Single-residue changes in a nanobody against an HTH araC/xylS-type domain-containing protein

The target was an HTH araC/xylS-type domain-containing protein from Bacteroidota.

Target sequence: MLTIYNQTERISSNFKKLIFQNNFLESPSFFAKKLNISTSHLNDCVNSNTGKSVTYWLQNAMIVEAQRLLYYTDNDVKEIAYNLGFEDHSYFSRLFKKISNETPLSFRRKFRE

Starting nanobody (numbered sequentially, not by an antibody scheme): QVQLVEYGGGSVQAGGYLRLSCVASGSIFSNYDMGWYRQAPGKERELVASIFPDGDPDYADSVKGRFTISRDNAKNTVYLQMNSLKPEDTAVYYCAAFVFERGFKTYWGQGTQVTVSS

Predicted complex (target, then binder):
């Protein structure tokens, strides 16, 4: 019981550390390989510990970087989306809104009141 | 790696309805964000509807209240129910999957023609 809990918490913590090491553009399999486990097992651990998927945490980290770029630069939304690896800026805007609860342009305007 | 096949296109009179489906092959469909795009002659491809793995949908303003996107993760299938069709809805409709692979890679179906006559 404690061993299973400690392993799940350890895997989830190490996953988050890898994201903070500027790896948020890497695939879920990159993290699974680094942690010497299957992608399925990584997903199970992260879901069990955090209530959110591996993909959610990567999306969240990517959108937080988008927020930083909106705040600190004058790059347009299309440029930010492409620099973060989105092939489609419409999908980027939708994902941004789902995570941030507002559009990229609305977010930028809010911080420039 | 991800192959998408659309079904259900065709011709219909204005005010009619069609149901499109898109069957995905490949790895973990239940983790993909899915969408429907359309492209009319001489226009850019536009995102019409999308749906997250949890079933959370989003729609272009031009189709809200008329179109419904849904998914069946057990069948690796996404649907677009198109009601109250207008001639302006005439386009090739493309299924898309947004797969997280070093950023978001978009996989496209071959498209299915929808024609709405007045």
């Amino acid at each position: 019981m404690l061993t299973i809990y400690n392993q799940t918490e350890r895997i989830s913590s190490n996953f988050k550390k890898l994201i903070f090491q500027n790896n948020f553009l890497e695939s879920p399999s990159f993290f699974a390989k680094k942690l010497n486990i299957s992608t399925s097992h990584l997903n199970d651990c992260v879901n069990s510990n955090t209530g959110k998927s591996v993909t959610y945490w990567l999306q969240n980290a990517m959108i937080v970087e988008a927020q930083r770029l909106l705040y600190y630069t004058d790059n347009d939304v299309k440029e930010i989306a492409y620099n973060l690896g989105f092939e489609d800026h419409s999908y980027f805007s939708r994902l941004f809104k789902k995570i941030s609860n507002e559009t990229p342009l609305s977010f930028r305007r809010k911080f420039r009141e | 790696q991800v192959q998408l096949v659309e079904y259900g296109g065709g011709s219909v009179q204005a005010g009619g309805y069609l149901r499109l489906s898109c069957v995905a092959s490949g790895s973990i469909f239940s983790n993909y964000d899915m969408g429907w795009y359309r492209q009319a002659p001489g226009k850019e491809r536009e995102l019409v509807a999308s749906i997250f793995p949890d079933g959370d949908p989003d729609y272009a303003d031009s189709v809200k209240g008329r179109f419904t996107i849904s998914r069946d993760n057990a069948k690796n299938t996404v649907y677009l129910q198109m009601n109250s069709l207008k001639p302006e809805d005439t386009a090739v409709y493309y299924c898309a999957a947004f797969v997280f692979e070093r950023g978001f890679k978009t996989y496209w179906g071959q498209g299915t023609q929808v024609t709405v006559s007045s």

All structures and effects on binding described here were computed by a predictive model, and none was measured.

1. The first change was F104I, in CDR3 of the binder. The phenylalanine lay against target Q59, M62, F86, Y91 and L95, and its backbone hydrogen-bonded to that of target G85. Predicted binding was stronger, and the variant became the incumbent. Isoleucine kept the contacts with M62, F86, Y91 and G85 and added a main-chain hydrogen bond with target E87, although binder D54 lost its salt bridge to target K98. The compact, β-branched side chain may have let the loop pair more closely with the target backbone.

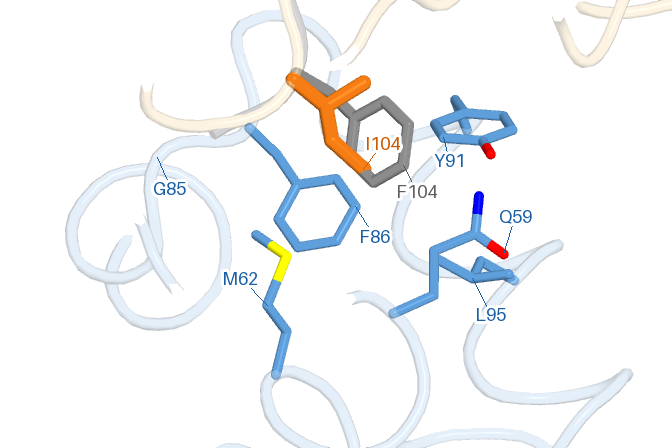
F104I with target Q59, M62, G85, F86, Y91 and L95, showing the old side chain in gray, the new one in orange and target residues in blue. Only one of the repeated predictions is pictured each time, with dashes for its possible hydrogen bonds; the description keeps to bonds found in a majority of the models.

2. D58S, in CDR2, replaced an aspartate that rested against target R94 and formed a salt bridge with it. Predicted binding was essentially unchanged, so the incumbent stayed. Serine only grazed R94, but binder L47 gained a backbone hydrogen bond to that arginine and binder F100 reached target P28, which may have offset the loss.

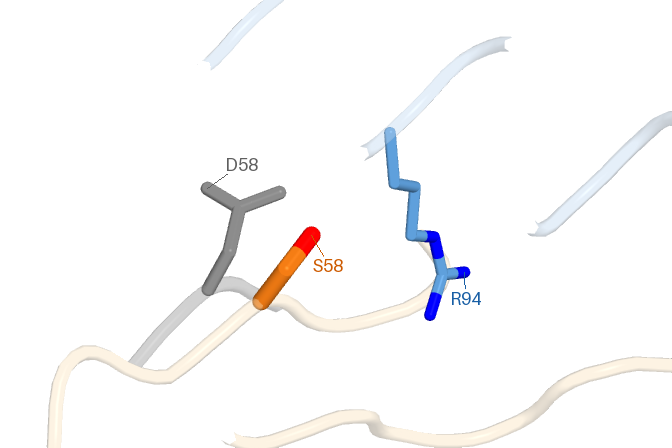
D58S beside target R94.

3. T106R altered a CDR3 threonine that made a backbone hydrogen bond to target E87. The variant was a poorer predicted binder and was dropped. Arginine kept that bond and formed a salt bridge with target D88, while binder F98 also met D88 and binder D54 regained its bridge to target K98. These added contacts did not explain the result.

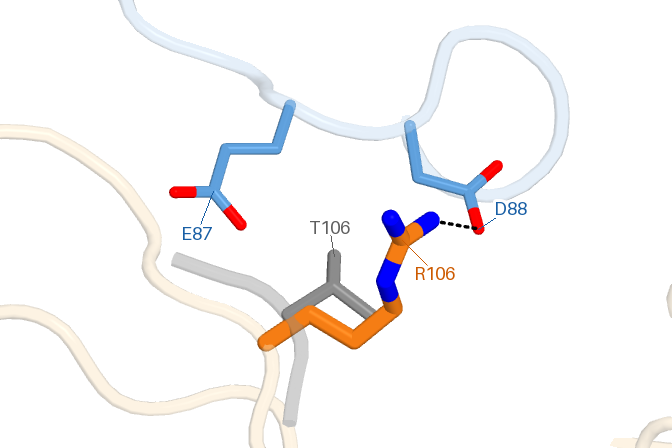
T106R with target E87 and D88.

4. F100I exchanged a CDR3 phenylalanine that contacted target L58, Q59 and M62. The change was predicted to strengthen binding and was carried forward. Isoleucine still sat against L58 and M62 but touched target T55 in place of Q59. A smaller aliphatic group probably fitted this helical surface better than a flat ring did.

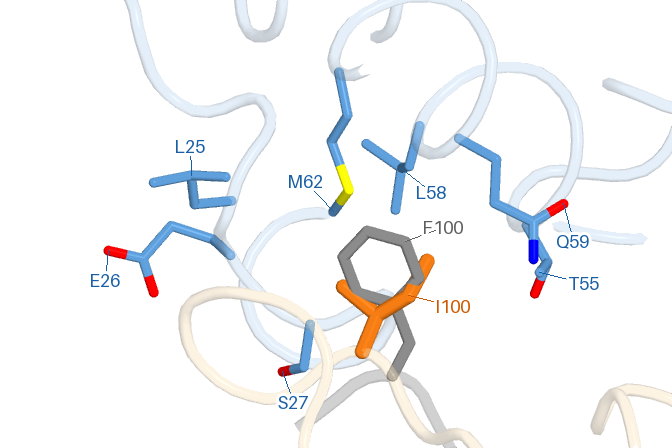
F100I among target residues including T55, L58, Q59 and M62.

5. D58S was tried again, now with both isoleucines in place and the aspartate still salt-bridged to target R94. It made no appreciable difference to predicted binding and was not kept. Serine lay against R94 and made a backbone hydrogen bond to it, suggesting that a negative charge was dispensable here.

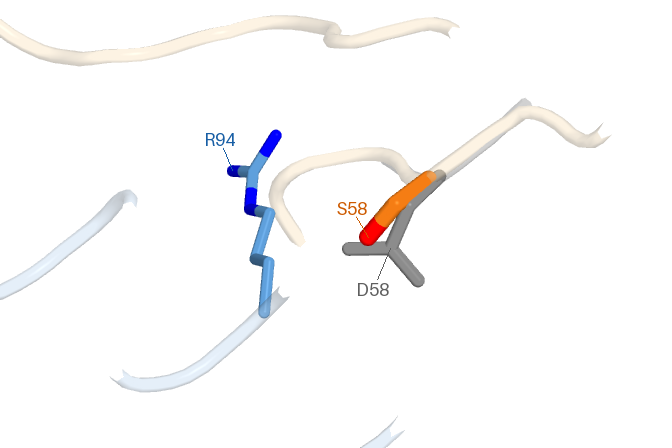
D58S next to target R94.

6. I104L replaced the isoleucine that contacted target M62, F86 and Y91 and paired with the backbone of target G85 and E87. Predicted binding was weaker, and the incumbent retained I104. Leucine preserved the backbone bonds and the contacts with the aromatic rings but lost M62. Since the two residues are isomers, shape probably mattered, with β-branching placing the side chain better against the methionine.

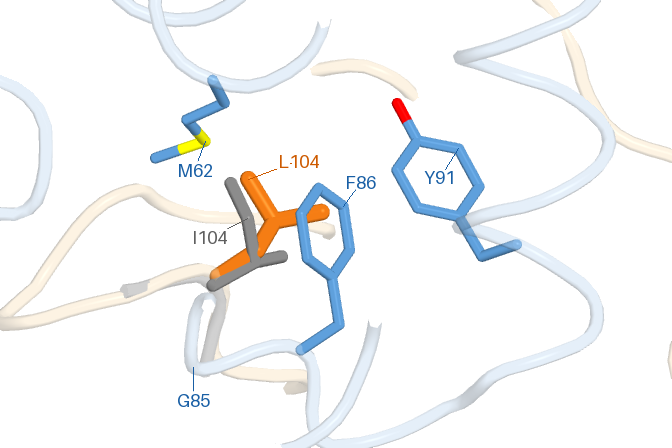
I104L with target M62, G85, F86 and Y91.

7. N31S, in CDR1, shortened an asparagine that only brushed target N43 and T55. The variant was expected to bind much like the incumbent, which was retained. Serine kept just a marginal contact with T55, consistent with a position at the rim of the interface.

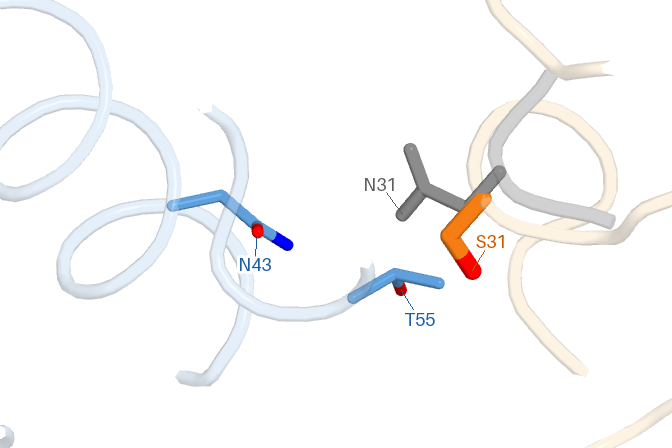
N31S near target N43 and T55.

8. T106D put aspartate in place of the threonine whose backbone hydrogen bond linked it to target E87. This change was predicted to weaken binding and was discarded. The carboxylate sat close to the acidic target residues E87 and D88. Binder Y37 lost its hydrogen bond and contact with D88, and binder L47 left target S90, although binder F98 and I100 gained contacts with target D88 and P28, respectively. Charge repulsion was a likely contributor, but arginine had also fared worse here, so threonine's small, neutral, branched form may itself have mattered.

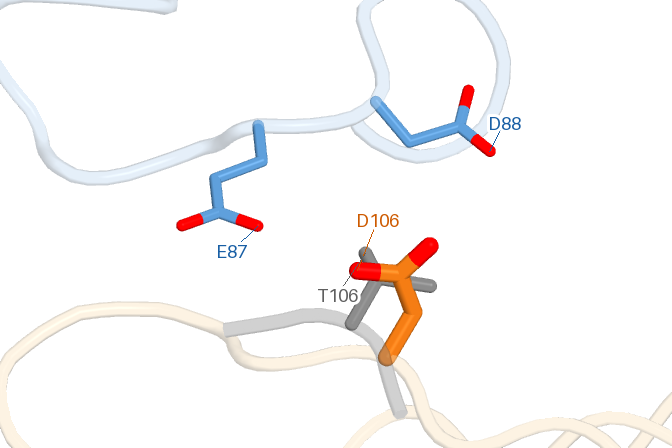
T106D beside target E87 and D88.

9. P53S replaced a CDR2 proline that had no persistent contact with the target. The variant was expected to be a stronger binder and became the incumbent. Serine did not engage the target either, but its neighbor, binder F52, now reached target R94. The effect was probably indirect, with removal of the rigid proline allowing the loop to settle differently.

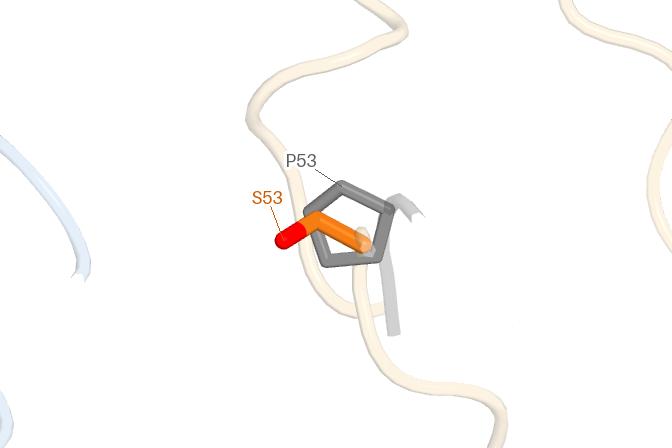
P53S, with no target residue near enough to be drawn.

10. R102G removed the side chain of a CDR3 residue whose main chain hydrogen-bonded to that of target L25. Predicted binding held level, and the incumbent stood. Glycine made the same bond, which needs no side chain. Binder K105 lost its salt bridge to target E87 at no evident cost.

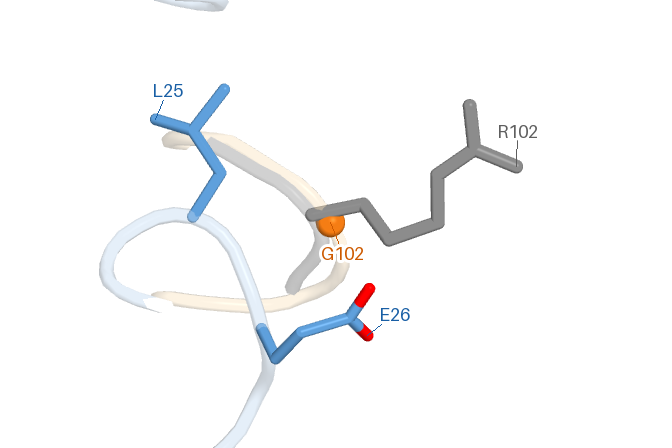
R102G with target L25 and E26.

11. Y59K changed a CDR2 tyrosine in glancing contact with target R94. The result was a comparable predicted binder and was not adopted. Lysine likewise only skimmed R94, and binder L47 lost its backbone hydrogen bond to that residue. Position 59 was probably too peripheral for the new charge to matter.

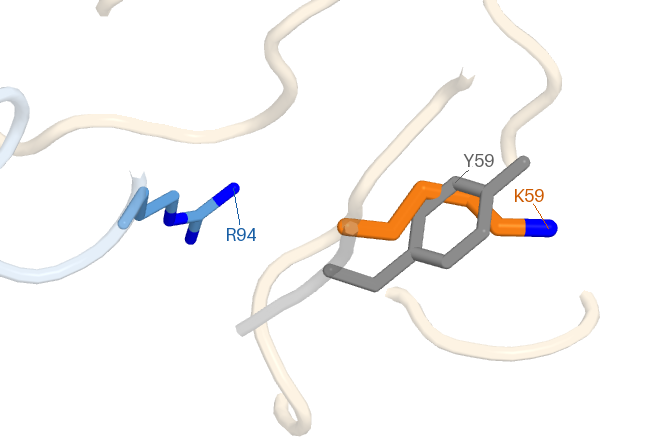
Y59K near target R94.

12. F98W enlarged a CDR3 ring that leaned on target Y91. Predicted binding was neither stronger nor weaker, so F98 stayed. Tryptophan also contacted Y91, while the salt bridge from binder K105 to target E87 was lost. Either aromatic side chain seemed able to cover the tyrosine.

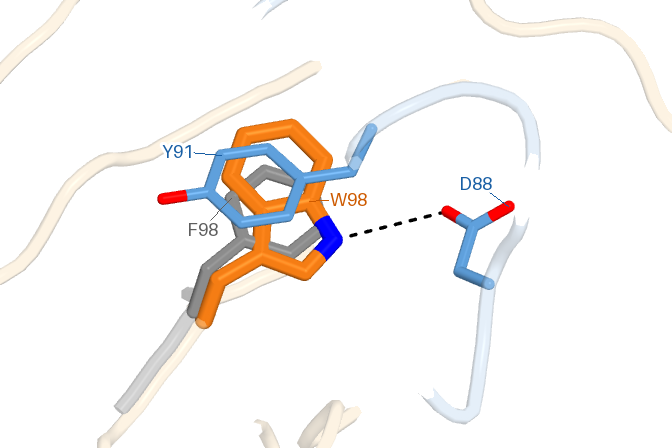
F98W with target D88 and Y91.

13. Y59Q returned to the binder tyrosine at the fringe of target R94. Predicted binding was again similar, leaving the incumbent in place. Glutamine made equally little contact, and binder L47 and D58 lost their backbone hydrogen bonds to R94, which suggested that those bonds contributed little.

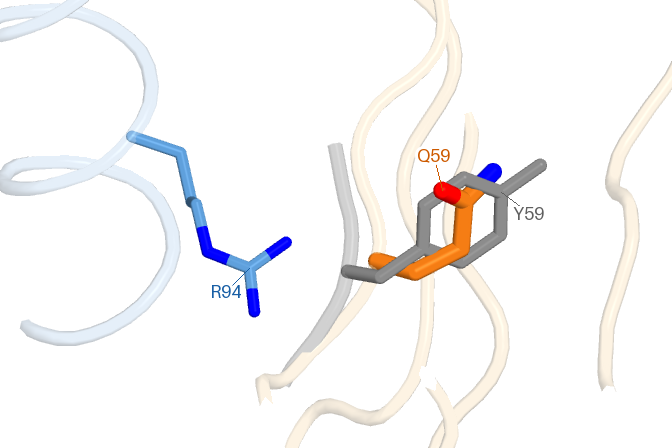
Y59Q near target R94.

14. F52E substituted glutamate for a CDR2 phenylalanine that lay across target R94, L95 and K98. The variant was expected to be a weaker binder and was set aside. Glutamate formed a salt bridge with K98 but no longer touched R94 or L95. Binder D54 lost its own bridge to K98 and binder D58 its backbone hydrogen bond to R94, while binder N31 gained one to target T55. The change apparently gave up nonpolar contact for an ion pair that merely displaced an existing one.

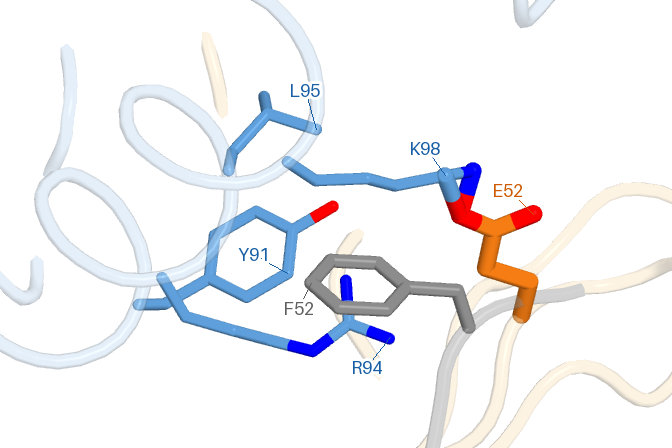
F52E with target Y91, R94, L95 and K98.

15. N31T replaced the CDR1 asparagine that lightly touched target N43 and T55. Predicted binding did not shift appreciably, and N31 was kept. Threonine, like serine before it, only grazed T55, again pointing to a minor role for this position.

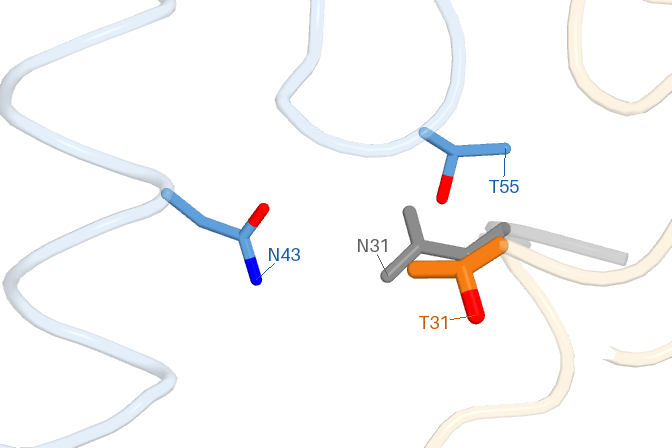
N31T near target N43 and T55.

16. R102S placed serine where the binder's arginine paired, backbone to backbone, with target L25. The change was predicted to be neutral for binding and was not carried forward. The hydrogen bond persisted, as it had with glycine, supporting the view that this position acted through its main chain.

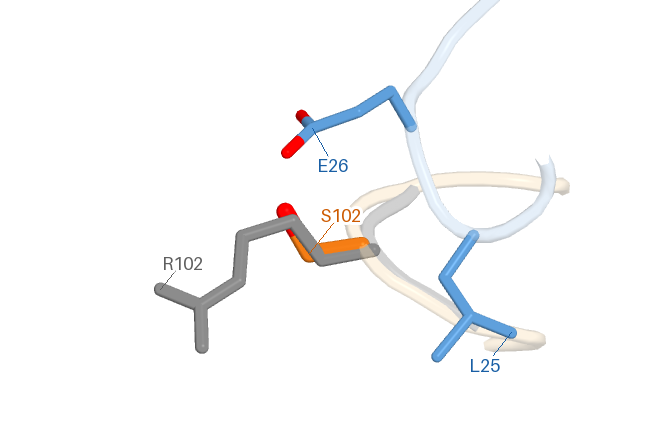
R102S with target L25 and E26.

17. S50G replaced a CDR2 serine that hydrogen-bonded to target R94. Predicted binding was on a par with that of the incumbent, which remained. Glycine scarcely reached R94. Binder L47 and D58 lost their backbone hydrogen bonds to it, L47 parted from target S90, and binder F98 gained contact with target D88. The polar network around R94 again appeared to tolerate losses.

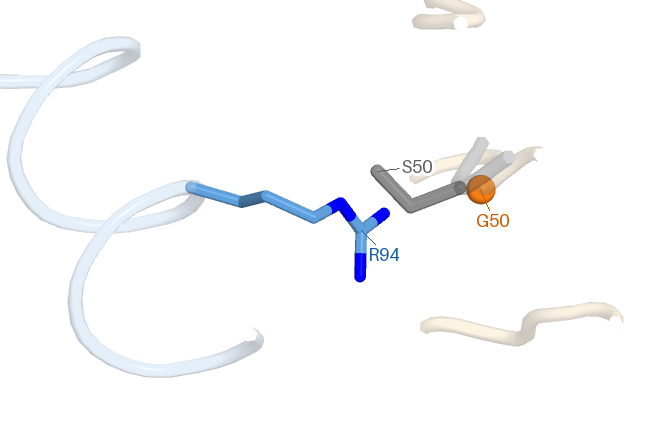
S50G beside target R94.

The best design overall carried F104I, F100I and P53S. It was a far better predicted binder than the starting nanobody, and its interface was modelled with confidence.

Final sequence: QVQLVEYGGGSVQAGGYLRLSCVASGSIFSNYDMGWYRQAPGKERELVASIFSDGDPDYADSVKGRFTISRDNAKNTVYLQMNSLKPEDTAVYYCAAFVIERGIKTYWGQGTQVTVSS

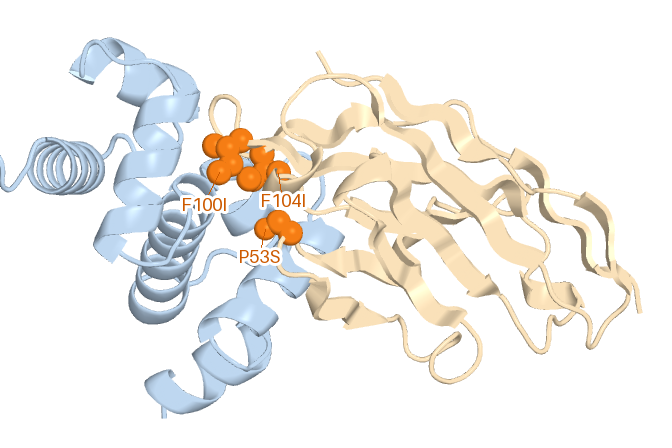
The final complex, with the target in pale blue, the binder in pale orange and the side chains that differ from the start as orange spheres.

Against this target, the predictions favored compact, β-branched hydrophobic side chains in CDR3, with binder I100 against target T55, L58 and M62, and binder I104 against target M62, F86 and Y91. Phenylalanine was less favorable than isoleucine at both positions, as was leucine at 104. Backbone hydrogen bonds tied binder residues 102 and 103 to target L25, and binder 104 to target G85 and E87. Target Y91 also met binder D33 and an aromatic ring at binder position 98, where phenylalanine and tryptophan both served. In CDR2, the predictions favored phenylalanine at 52, spanning target R94, L95 and K98, with serine rather than proline next to it. Around this core, binder D54 and D56 paired with target K98, and binder Y37 hydrogen-bonded to target D88.

Binder positions 31, 50, 58, 59 and 102 tolerated the changes tried without benefiting from them. The predictions argued against glutamate at binder position 52 and against either arginine or aspartate in place of binder T106. At both sites, predicted binding was weaker even when the new residue formed a salt bridge.